# Tuning an antibody Fv against a bacterial PIN domain nuclease

The surface this antibody covers on its target, a bacterial PIN domain nuclease, combines helices and loops. The helices present hydrophobic side chains next to a glutamate, one loop carries two aspartates and an arginine, and another contains a pair of prolines.

The target sequence is: MKLLLDTHAALWWVSGDDRFGATAERLVLDADAQVLLSAVVMWEVTVKQALGKLTVPPNWSQTLLSGGAHELPITLRHAAKVGDLPEHHRDPFDRLLVAQALTEDATVLSRDPALQAYGAAVAW

The starting Fv is: VH: QVQLQESGPGLVKPSQTLSLTCSFSGFSLLIPFHAVGWIRQPSGKGLEWLAHINKDDNKYYNPSLKSRLTISKDTSKNQVSLKITSVTAADTAVYFCARITNLLKSISSWGQGTLVTVSS VL: DIQMTQSTSSLSASVGDRVTITCRASQSINHSLNWYQQKPGKAVKLLIYWDSSLHSGVPSRFSGSGSGTDYTLTISSLQQEDFATYFCQQGYSLPITFGQGTKLEIK

Predicted complex (target, then binder):
């Protein structure tokens, strides 16, 4: 099962925050799970840090990768897929993350079930 | 829910070895970002980190006590143990088991603590 | 070793007050500062990690801030249940070290 982390899931997981709950923990520990860290997540963190809206420890992304997450780059296919999404959600980070999930046949690991409105599978 | 429970002897004589066990639930050491370890608090004094152990059996010890400390884990039982050799009255304290994050070295969860008194 | 100093050992305040607790590191710790609450008879509780991030279940009246060597915990409107001892802790390097604690007493 491919699991695509959203930004909060990635940060809560690597930080040991209990909002990364027991169900999410069981999913990522499953022997068949492939956990993906998207470049979209890094982009969202970088933008929010520049705006003063987020502070994160250095090496948070390297820690996730060393812990078994796999980097998912943004491709032309991912970017093009955004155009197929309904317009009821306008956050560009969420839209691209969902486009990646649809393209890669991945389940988004997110506490926000509203992402299902784009047709993506969402678990939490 | 995350829970950590200390068990220990309560009373230990000077020069003996103090053995502590932590049983934990609600999380797994199979997650690569967590470690389990020990922090102590002598009566009316501050907190002192002793040791922790992670998923990969990497062990980290407080250098001031390293020669007397041994930490180990039993992943199948969700247990972490600490031994302190050659105890003195200075080792009298409340001992806490702790879930420690590798990235932040934050203590995300604490046990209730167990008092150990070193006395003749 | 990085020494953590909480210069105030005891602080008195009333319900509703804004309270600040300070913590100083012996060298720069780049926001690697955590705050804990200890109440008699209860488990120690993580409040703030990485300088300013609230841990799960912590009320929004708690906030952290700082940089370099100087960090603060703020309680914006003190509640009866906030009577406790507060510790800072650096996670920048091993050994993990704590401040001596600040006991918050309600007038």
């Amino acid at each position: 099962m491919k699991l695509l982390l959203d930004t909060h899931a990635a940060l809560w997981w690597v930080s040991g925050d209990d909002r990364f709950g027991a169900t999410a923990e069981r999913l990522v520990l499953d022997a068949d799970a492939q956990v993906l860290l998207s470049a979209v997540v890094m982009w969202e963190v970088t933008v929010k840090q520049a705006l003063g809206k987020l502070t994160v420890p250095p090496n948070w992304s390297q820690t996730l990768l060393s812990g078994g997450a796999h980097e998912l780059p943004i491709t032309l296919r991912h970017a093009a897929k955004v155009g197929d999404l309904p317009e009821h959600h306008r956050d560009p980070f969420d839209r691209l993350l969902v486009a990646q999930a649809l393209t890669e046949d991945a389940t988004v690991l997110s506490r926000d079930p509203a992402l299902q409105a784009y047709g993506a599978a969402v678990a939490w | 829910q995350v829970q950590l429970q200390e068990s220990g002897p309560g009373l230990v004589k000077p020069s003996q070895t103090l053995s502590l066990t932590c049983s934990f639930s609600g999380f797994s050491l199979l997650i690569p970002f967590h470690a389990v370890g020990w922090i102590r608090q002598p009566s009316g004094k501050g907190l002192e980190w002793l040791a922790h152990i992670n998923k990969d059996d990497n062990k980290y010890y407080n250098p001031s006590l390293k020669s007397r400390l041994t930490i180990s884990k039993d992943t199948s039982k969700n247990q972490v143990s600490l031994k302190i050799t050659s105890v003195t009255a200075a080792d009298t304290a409340v001992y806490f088991c702790a879930r420690i994050t590798n990235l932040l070295k934050s203590i995300s969860s604490w046990g209730q603590g167990t008092l150990v008194t070193v006395s003749s | 070793d990085i020494q953590m100093t909480q210069s105030t050992s005891s602080l008195s305040a009333s319900v509703g007050d804004r309270v600040t607790i300070t913590c100083r590191a012996s060298q720069s710790i780049n926001h690697s500062l955590n705050w804990y609450q200890q109440k008699p008879g209860k488990a120690v509780k993580l409040l703030i990690y990485w300088d300013s991030s609230l841990h799960s279940g912590v009320p929004s009246r708690f906030s952290g801030s700082g940089s370099g060597t100087d960090y603060t915990l703020t309680i914006s409107s003190l509640q009866q249940e906030d009577f406790a001892t507060y510790f800072c802790q650096q996670g920048y390097s091993l050994p993990i070290t704590f401040g001596q604690g600040t006991k918050l007493e309600i007038k």

Numbering runs sequentially along each chain, and antibody residues are labelled heavy or light. All structures and binding effects here come from computational prediction rather than measurement. Each trial modifies the best design so far, called the reference, and is compared with it.

## CDR-H1 and the target's helices

The first trial is heavy Ile31Met. The isoleucine lies against target Trp13, Glu25 and Leu29. The variant's predicted engagement with the target remains steady, so the starting design stays the reference. Methionine reaches the same three residues, although heavy Leu103 loses its contact with target Thr63. Exchanging one hydrophobic side chain for another probably leaves the local chemistry much as it was.

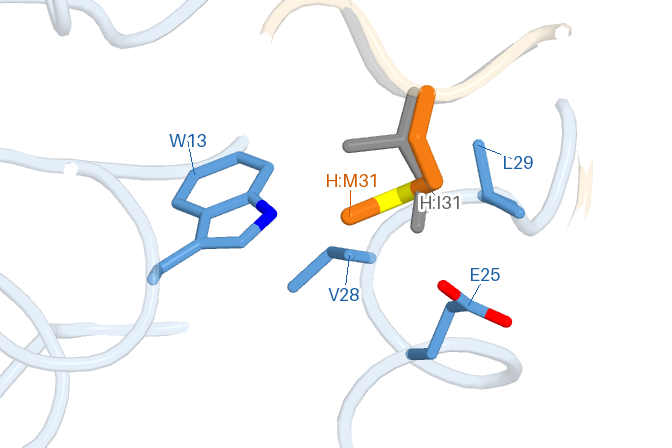
Heavy Ile31Met is shown with the old side chain in gray, the new one in orange, and target Trp13, Glu25, Val28 and Leu29 in blue. Dashes in these pictures mark polar contacts in a single prediction; only those that persist from model to model count as bonds in the text.

Heavy Ile31Asn replaces the same isoleucine, beside target Trp13, Glu25 and Leu29, with a small amide. Computationally, this variant binds far more favorably than the reference and takes its place. Asparagine gives up the tryptophan and leucine contacts but hydrogen bonds to target Glu25, while light His55 gains packing and a hydrogen bond with target Asp18. The likely explanation is that the glutamate's carboxylate prefers a hydrogen bond donor as its neighbor, which neither the isoleucine nor the methionine side chain provides.

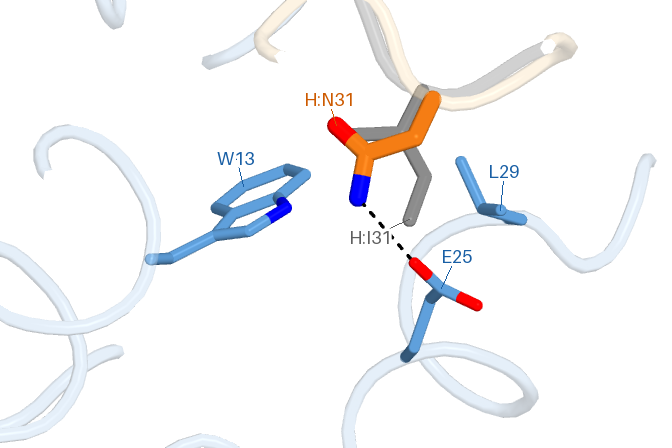
Heavy Ile31Asn is shown with target Trp13, Glu25 and Leu29.

## CDR-L2 and the target's loops

Light Trp50Leu shrinks a residue that rests on target Val56, Pro57 and Pro58 and hydrogen bonds to the valine's backbone. Modelled affinity probably stays level with the reference, which keeps its tryptophan. Leucine loses the hydrogen bond but covers target Thr55, Val56 and Pro57. This suggests that the bond is dispensable as long as the side chain still lies along the loop.

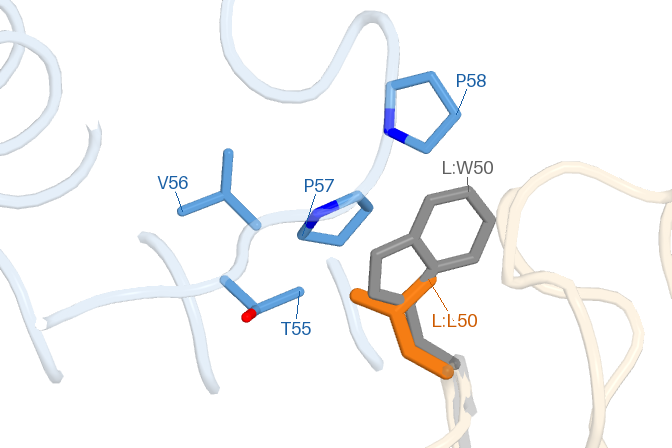
Light Trp50Leu appears beside target Thr55, Val56, Pro57 and Pro58.

Light Trp50Ile puts leucine's isomer in place of that tryptophan, with its backbone bond and its packing from target Val56 to Pro58. Predicted engagement fades, and the substitution is dropped. Isoleucine touches only target Pro57. Since leucine also lacks the hydrogen bond, the penalty more plausibly comes from lost coverage. Isoleucine branches closer to the backbone, which may keep it from settling along the loop.

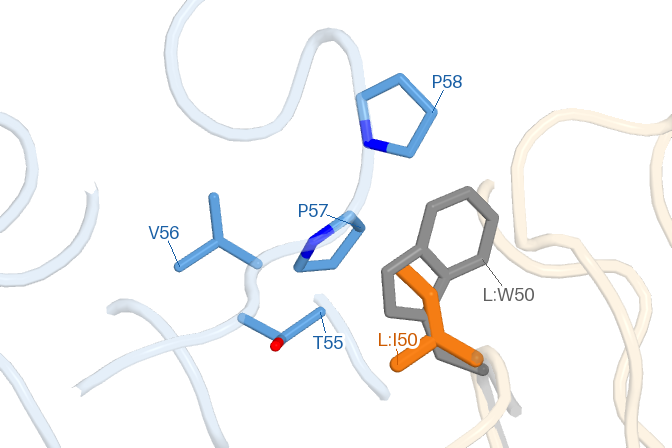
Light Trp50Ile appears beside target Thr55, Val56, Pro57 and Pro58.

Light His55Gln alters a residue that contacts target Asp17 and Asp18 and hydrogen bonds to the latter. The variant is computed to bind comparably to the reference, so histidine stays. Glutamine only grazes target Gly16, Asp17 and Asp18, without the hydrogen bond. The histidine's bond therefore seems to add little, perhaps because target Asp18 already has a charged partner in heavy Arg99.

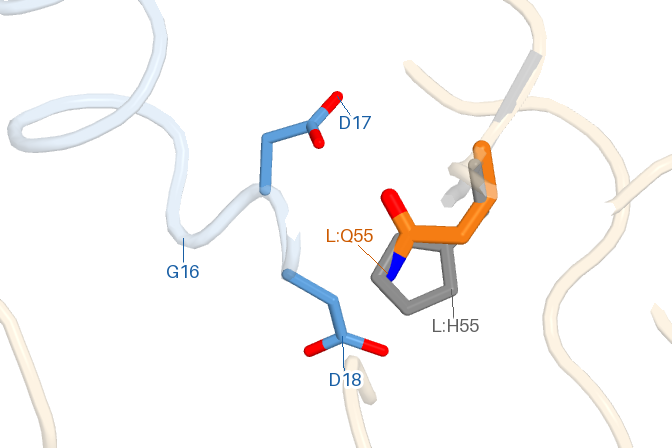
Light His55Gln is drawn with target Gly16, Asp17 and Asp18.

## CDR-H3 and the rim of the interface

Heavy Asn102Ile changes a CDR-H3 residue that has no consistent contact with the target. Predicted affinity rises above the reference, and the substitution is carried forward alongside heavy Asn31. Isoleucine makes no lasting contact either. Its neighbor, heavy Leu103, picks up target Asn59, while light Trp50 loses its hydrogen bond to target Val56. These shifts do not clearly explain the gain, though an effect on the shape of CDR-H3 is possible.

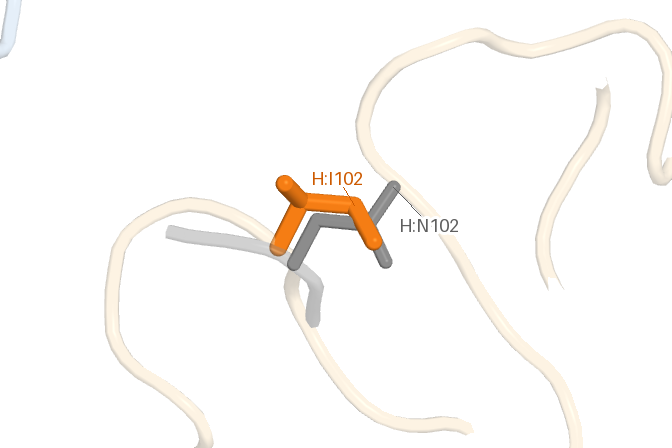
Heavy Asn102Ile is shown with no target residue near enough to draw.

Heavy Ser28Asn, in CDR-H1, replaces a residue that hydrogen bonds to target Glu25 through its backbone. Engagement likely holds steady in the prediction, and the reference is unchanged. Asparagine lacks that bond and only brushes target Leu29. The bond may be expendable because heavy Asn31 is also there to partner the glutamate.

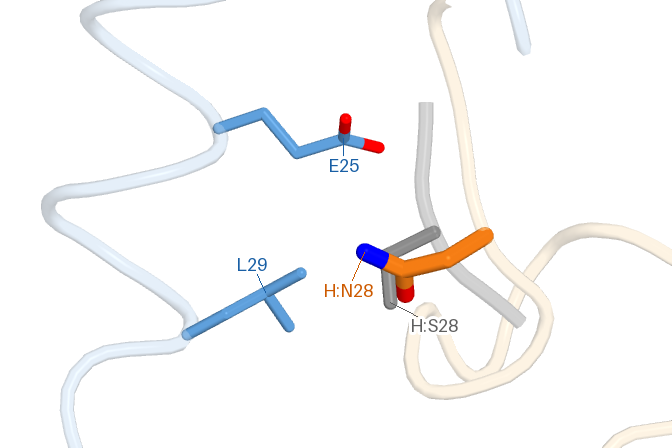
Heavy Ser28Asn is shown near target Glu25 and Leu29.

Light Ser53Gln lengthens a CDR-L2 side chain that only skims target Thr55. Computed binding is comparable to the reference, so serine is retained. Glutamine makes the same marginal contact, and light Tyr49 stops packing against target Ser15. The extra length apparently finds nothing useful at this edge.

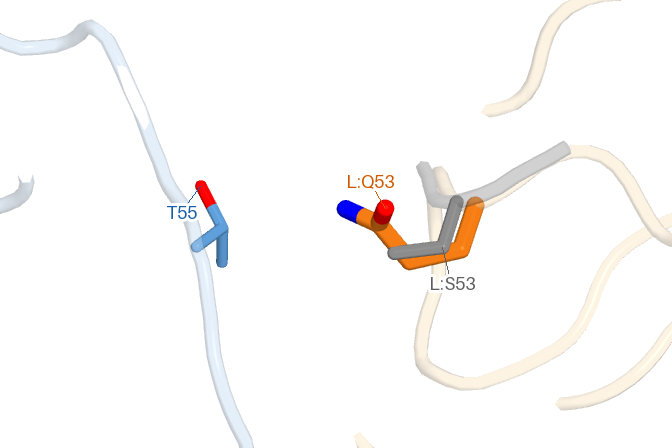
Light Ser53Gln is shown near target Thr55.

## CDR-H3 and the aspartate loop

Heavy Arg99Phe puts an aromatic ring where arginine forms a salt bridge with target Asp18. Predicted affinity sinks far below the reference, and the variant is set aside. Phenylalanine finds no stable contact with the target. Elsewhere, heavy Thr101 gains packing on target Gly16, and light Tyr49 loses target Ser15. That same loss was tolerated in the previous trial, so the missing salt bridge is the likelier cause.

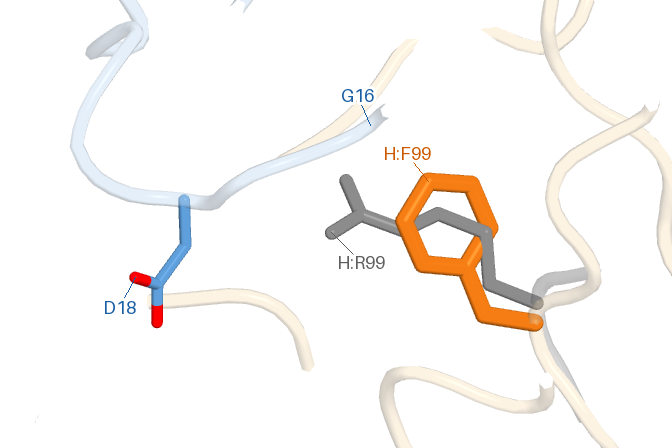
Heavy Arg99Phe is drawn with target Gly16 and Asp18.

Heavy Arg99Tyr exchanges the same partner of target Asp18 for a ring bearing a hydroxyl. Modelled engagement fades sharply, so arginine remains. Tyrosine also fails to hold any contact. Light Ser56 trades packing for a hydrogen bond with target Asp18, light Leu54 loses its backbone bond to target Arg19, and light Tyr49 again leaves target Ser15. Together, the two trials suggest that a neutral ring, even one able to donate a hydrogen bond, cannot replace arginine's charge and flexible reach.

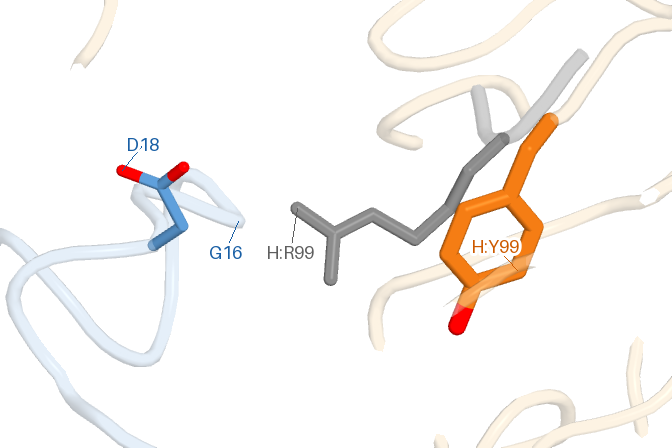
Heavy Arg99Tyr is drawn with target Gly16 and Asp18.

## CDR-H1 and CDR-H3 together

The next trial combines heavy Phe33Leu and heavy Ser108Asn. The phenylalanine sits against target Trp13, Val14, Thr63, Leu64 and Gly67, while the serine just reaches target Gly16. Computationally, the pair binds comparably to the reference, and neither substitution is kept. Leucine holds on to target Trp13, Val14 and Thr63, and asparagine hydrogen bonds to the backbone of target Ser15 and Gly16. The new bonds may offset the lost packing, or both changes may be nearly neutral; this trial cannot separate the two readings.

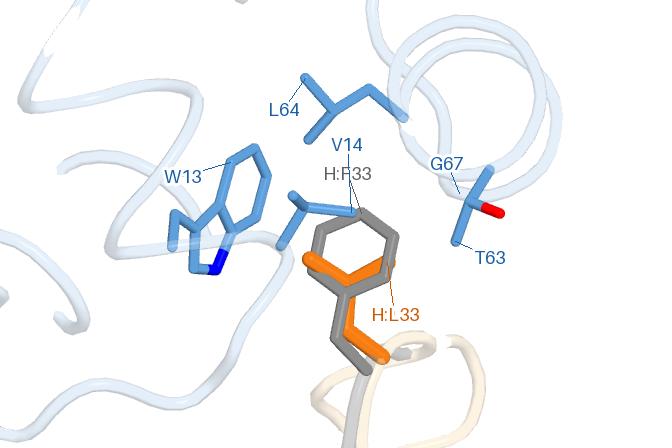
Heavy Phe33Leu is shown among target Trp13, Val14, Thr63, Leu64 and Gly67.

Heavy His34Leu and heavy Lys105Leu also come as a pair. The histidine lies against target Gly16, and the lysine has no persistent target contact. The variant's modelled affinity rises above the reference, so both substitutions are carried forward. Heavy Leu34 only grazes target Gly16 and Glu25, and heavy Leu105 holds no contact, so direct interactions do not explain the result. The leucines might help the loops adopt a suitable shape, but neither can be credited individually.

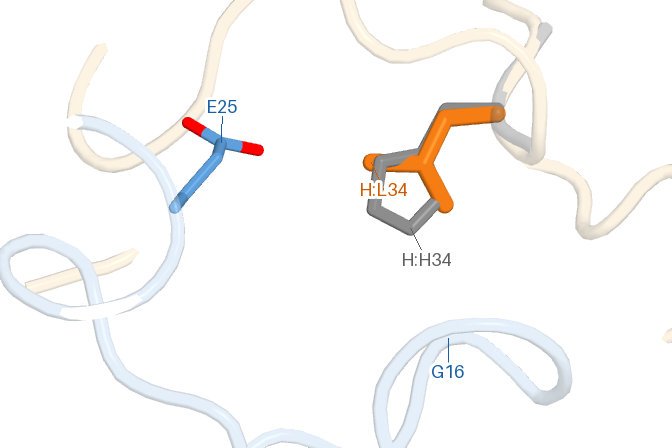
Heavy His34Leu is shown with target Gly16 and Glu25.

## The outer parts of CDR-L1 and CDR-H1

Light Asn30Asp adds a negative charge at a position in faint contact with target Pro58. Engagement is expected to remain steady, and asparagine stays. Aspartate has no regular contact with the target, so its charge is probably too peripheral to matter.

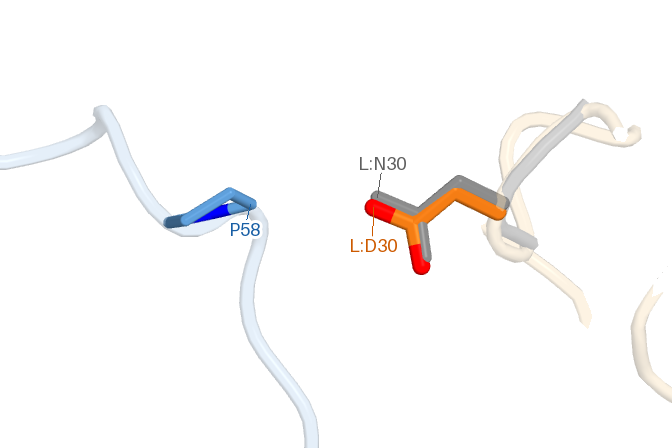
Light Asn30Asp appears near target Pro58.

Heavy Phe27Asn replaces a ring that scarcely reaches target Glu25. In the calculation, this variant binds about as well as the reference, which is retained. Asparagine rests against target Leu29, while light His55 loses its hydrogen bond to target Asp18. As with light His55Gln, that bond appears to be lost at little cost.

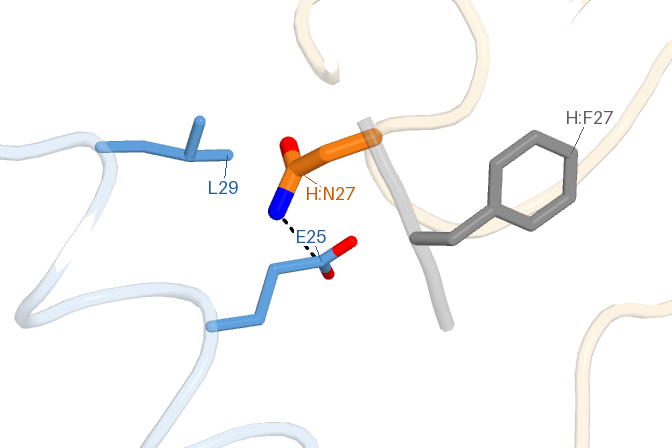
Heavy Phe27Asn appears near target Glu25 and Leu29.

## The whole interface

The best design carries heavy Ile31Asn, His34Leu, Asn102Ile and Lys105Leu, with an unchanged light chain. It is predicted to bind far better than the starting Fv, and its interface is modelled with confidence.

Its sequence is: VH: QVQLQESGPGLVKPSQTLSLTCSFSGFSLLNPFLAVGWIRQPSGKGLEWLAHINKDDNKYYNPSLKSRLTISKDTSKNQVSLKITSVTAADTAVYFCARITILLLSISSWGQGTLVTVSS VL: DIQMTQSTSSLSASVGDRVTITCRASQSINHSLNWYQQKPGKAVKLLIYWDSSLHSGVPSRFSGSGSGTDYTLTISSLQQEDFATYFCQQGYSLPITFGQGTKLEIK

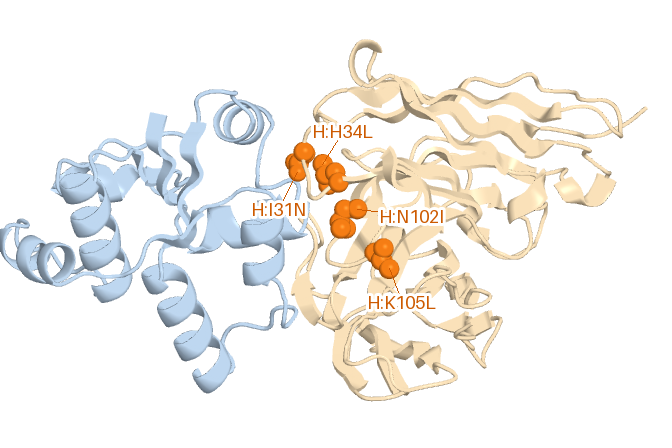
The final complex is shown with the target in pale blue, the antibody in pale orange, and side chains that differ from the start as orange spheres.

The predictions favor suitable partners for the target's acidic residues above all: a small hydrogen bond donor at heavy position 31 for target Glu25, and arginine at heavy position 99 for target Asp18. In the best design, that arginine also bonds to the backbone of target Gly16, while light Tyr49, Leu54 and His55 add hydrogen bonds along the same loop.

Hydrophobic packing supplies much of the rest. Heavy Phe33 covers the helical patch around target Trp13 and Leu64, and heavy Leu103 and Leu104 both meet target Pro57. Light position 50 favors a side chain that lies along the proline loop, with tryptophan and leucine about equal. The predictions also prefer isoleucine at heavy position 102 and, as a pair, leucines at heavy positions 34 and 105, despite their scant direct contact. The substitutions tried at heavy positions 27 and 28 and light positions 30, 53 and 55 make little difference.

The choices to avoid, as modelled, are a hydrophobic side chain at heavy position 31, isoleucine at light position 50, and a neutral aromatic in place of heavy Arg99.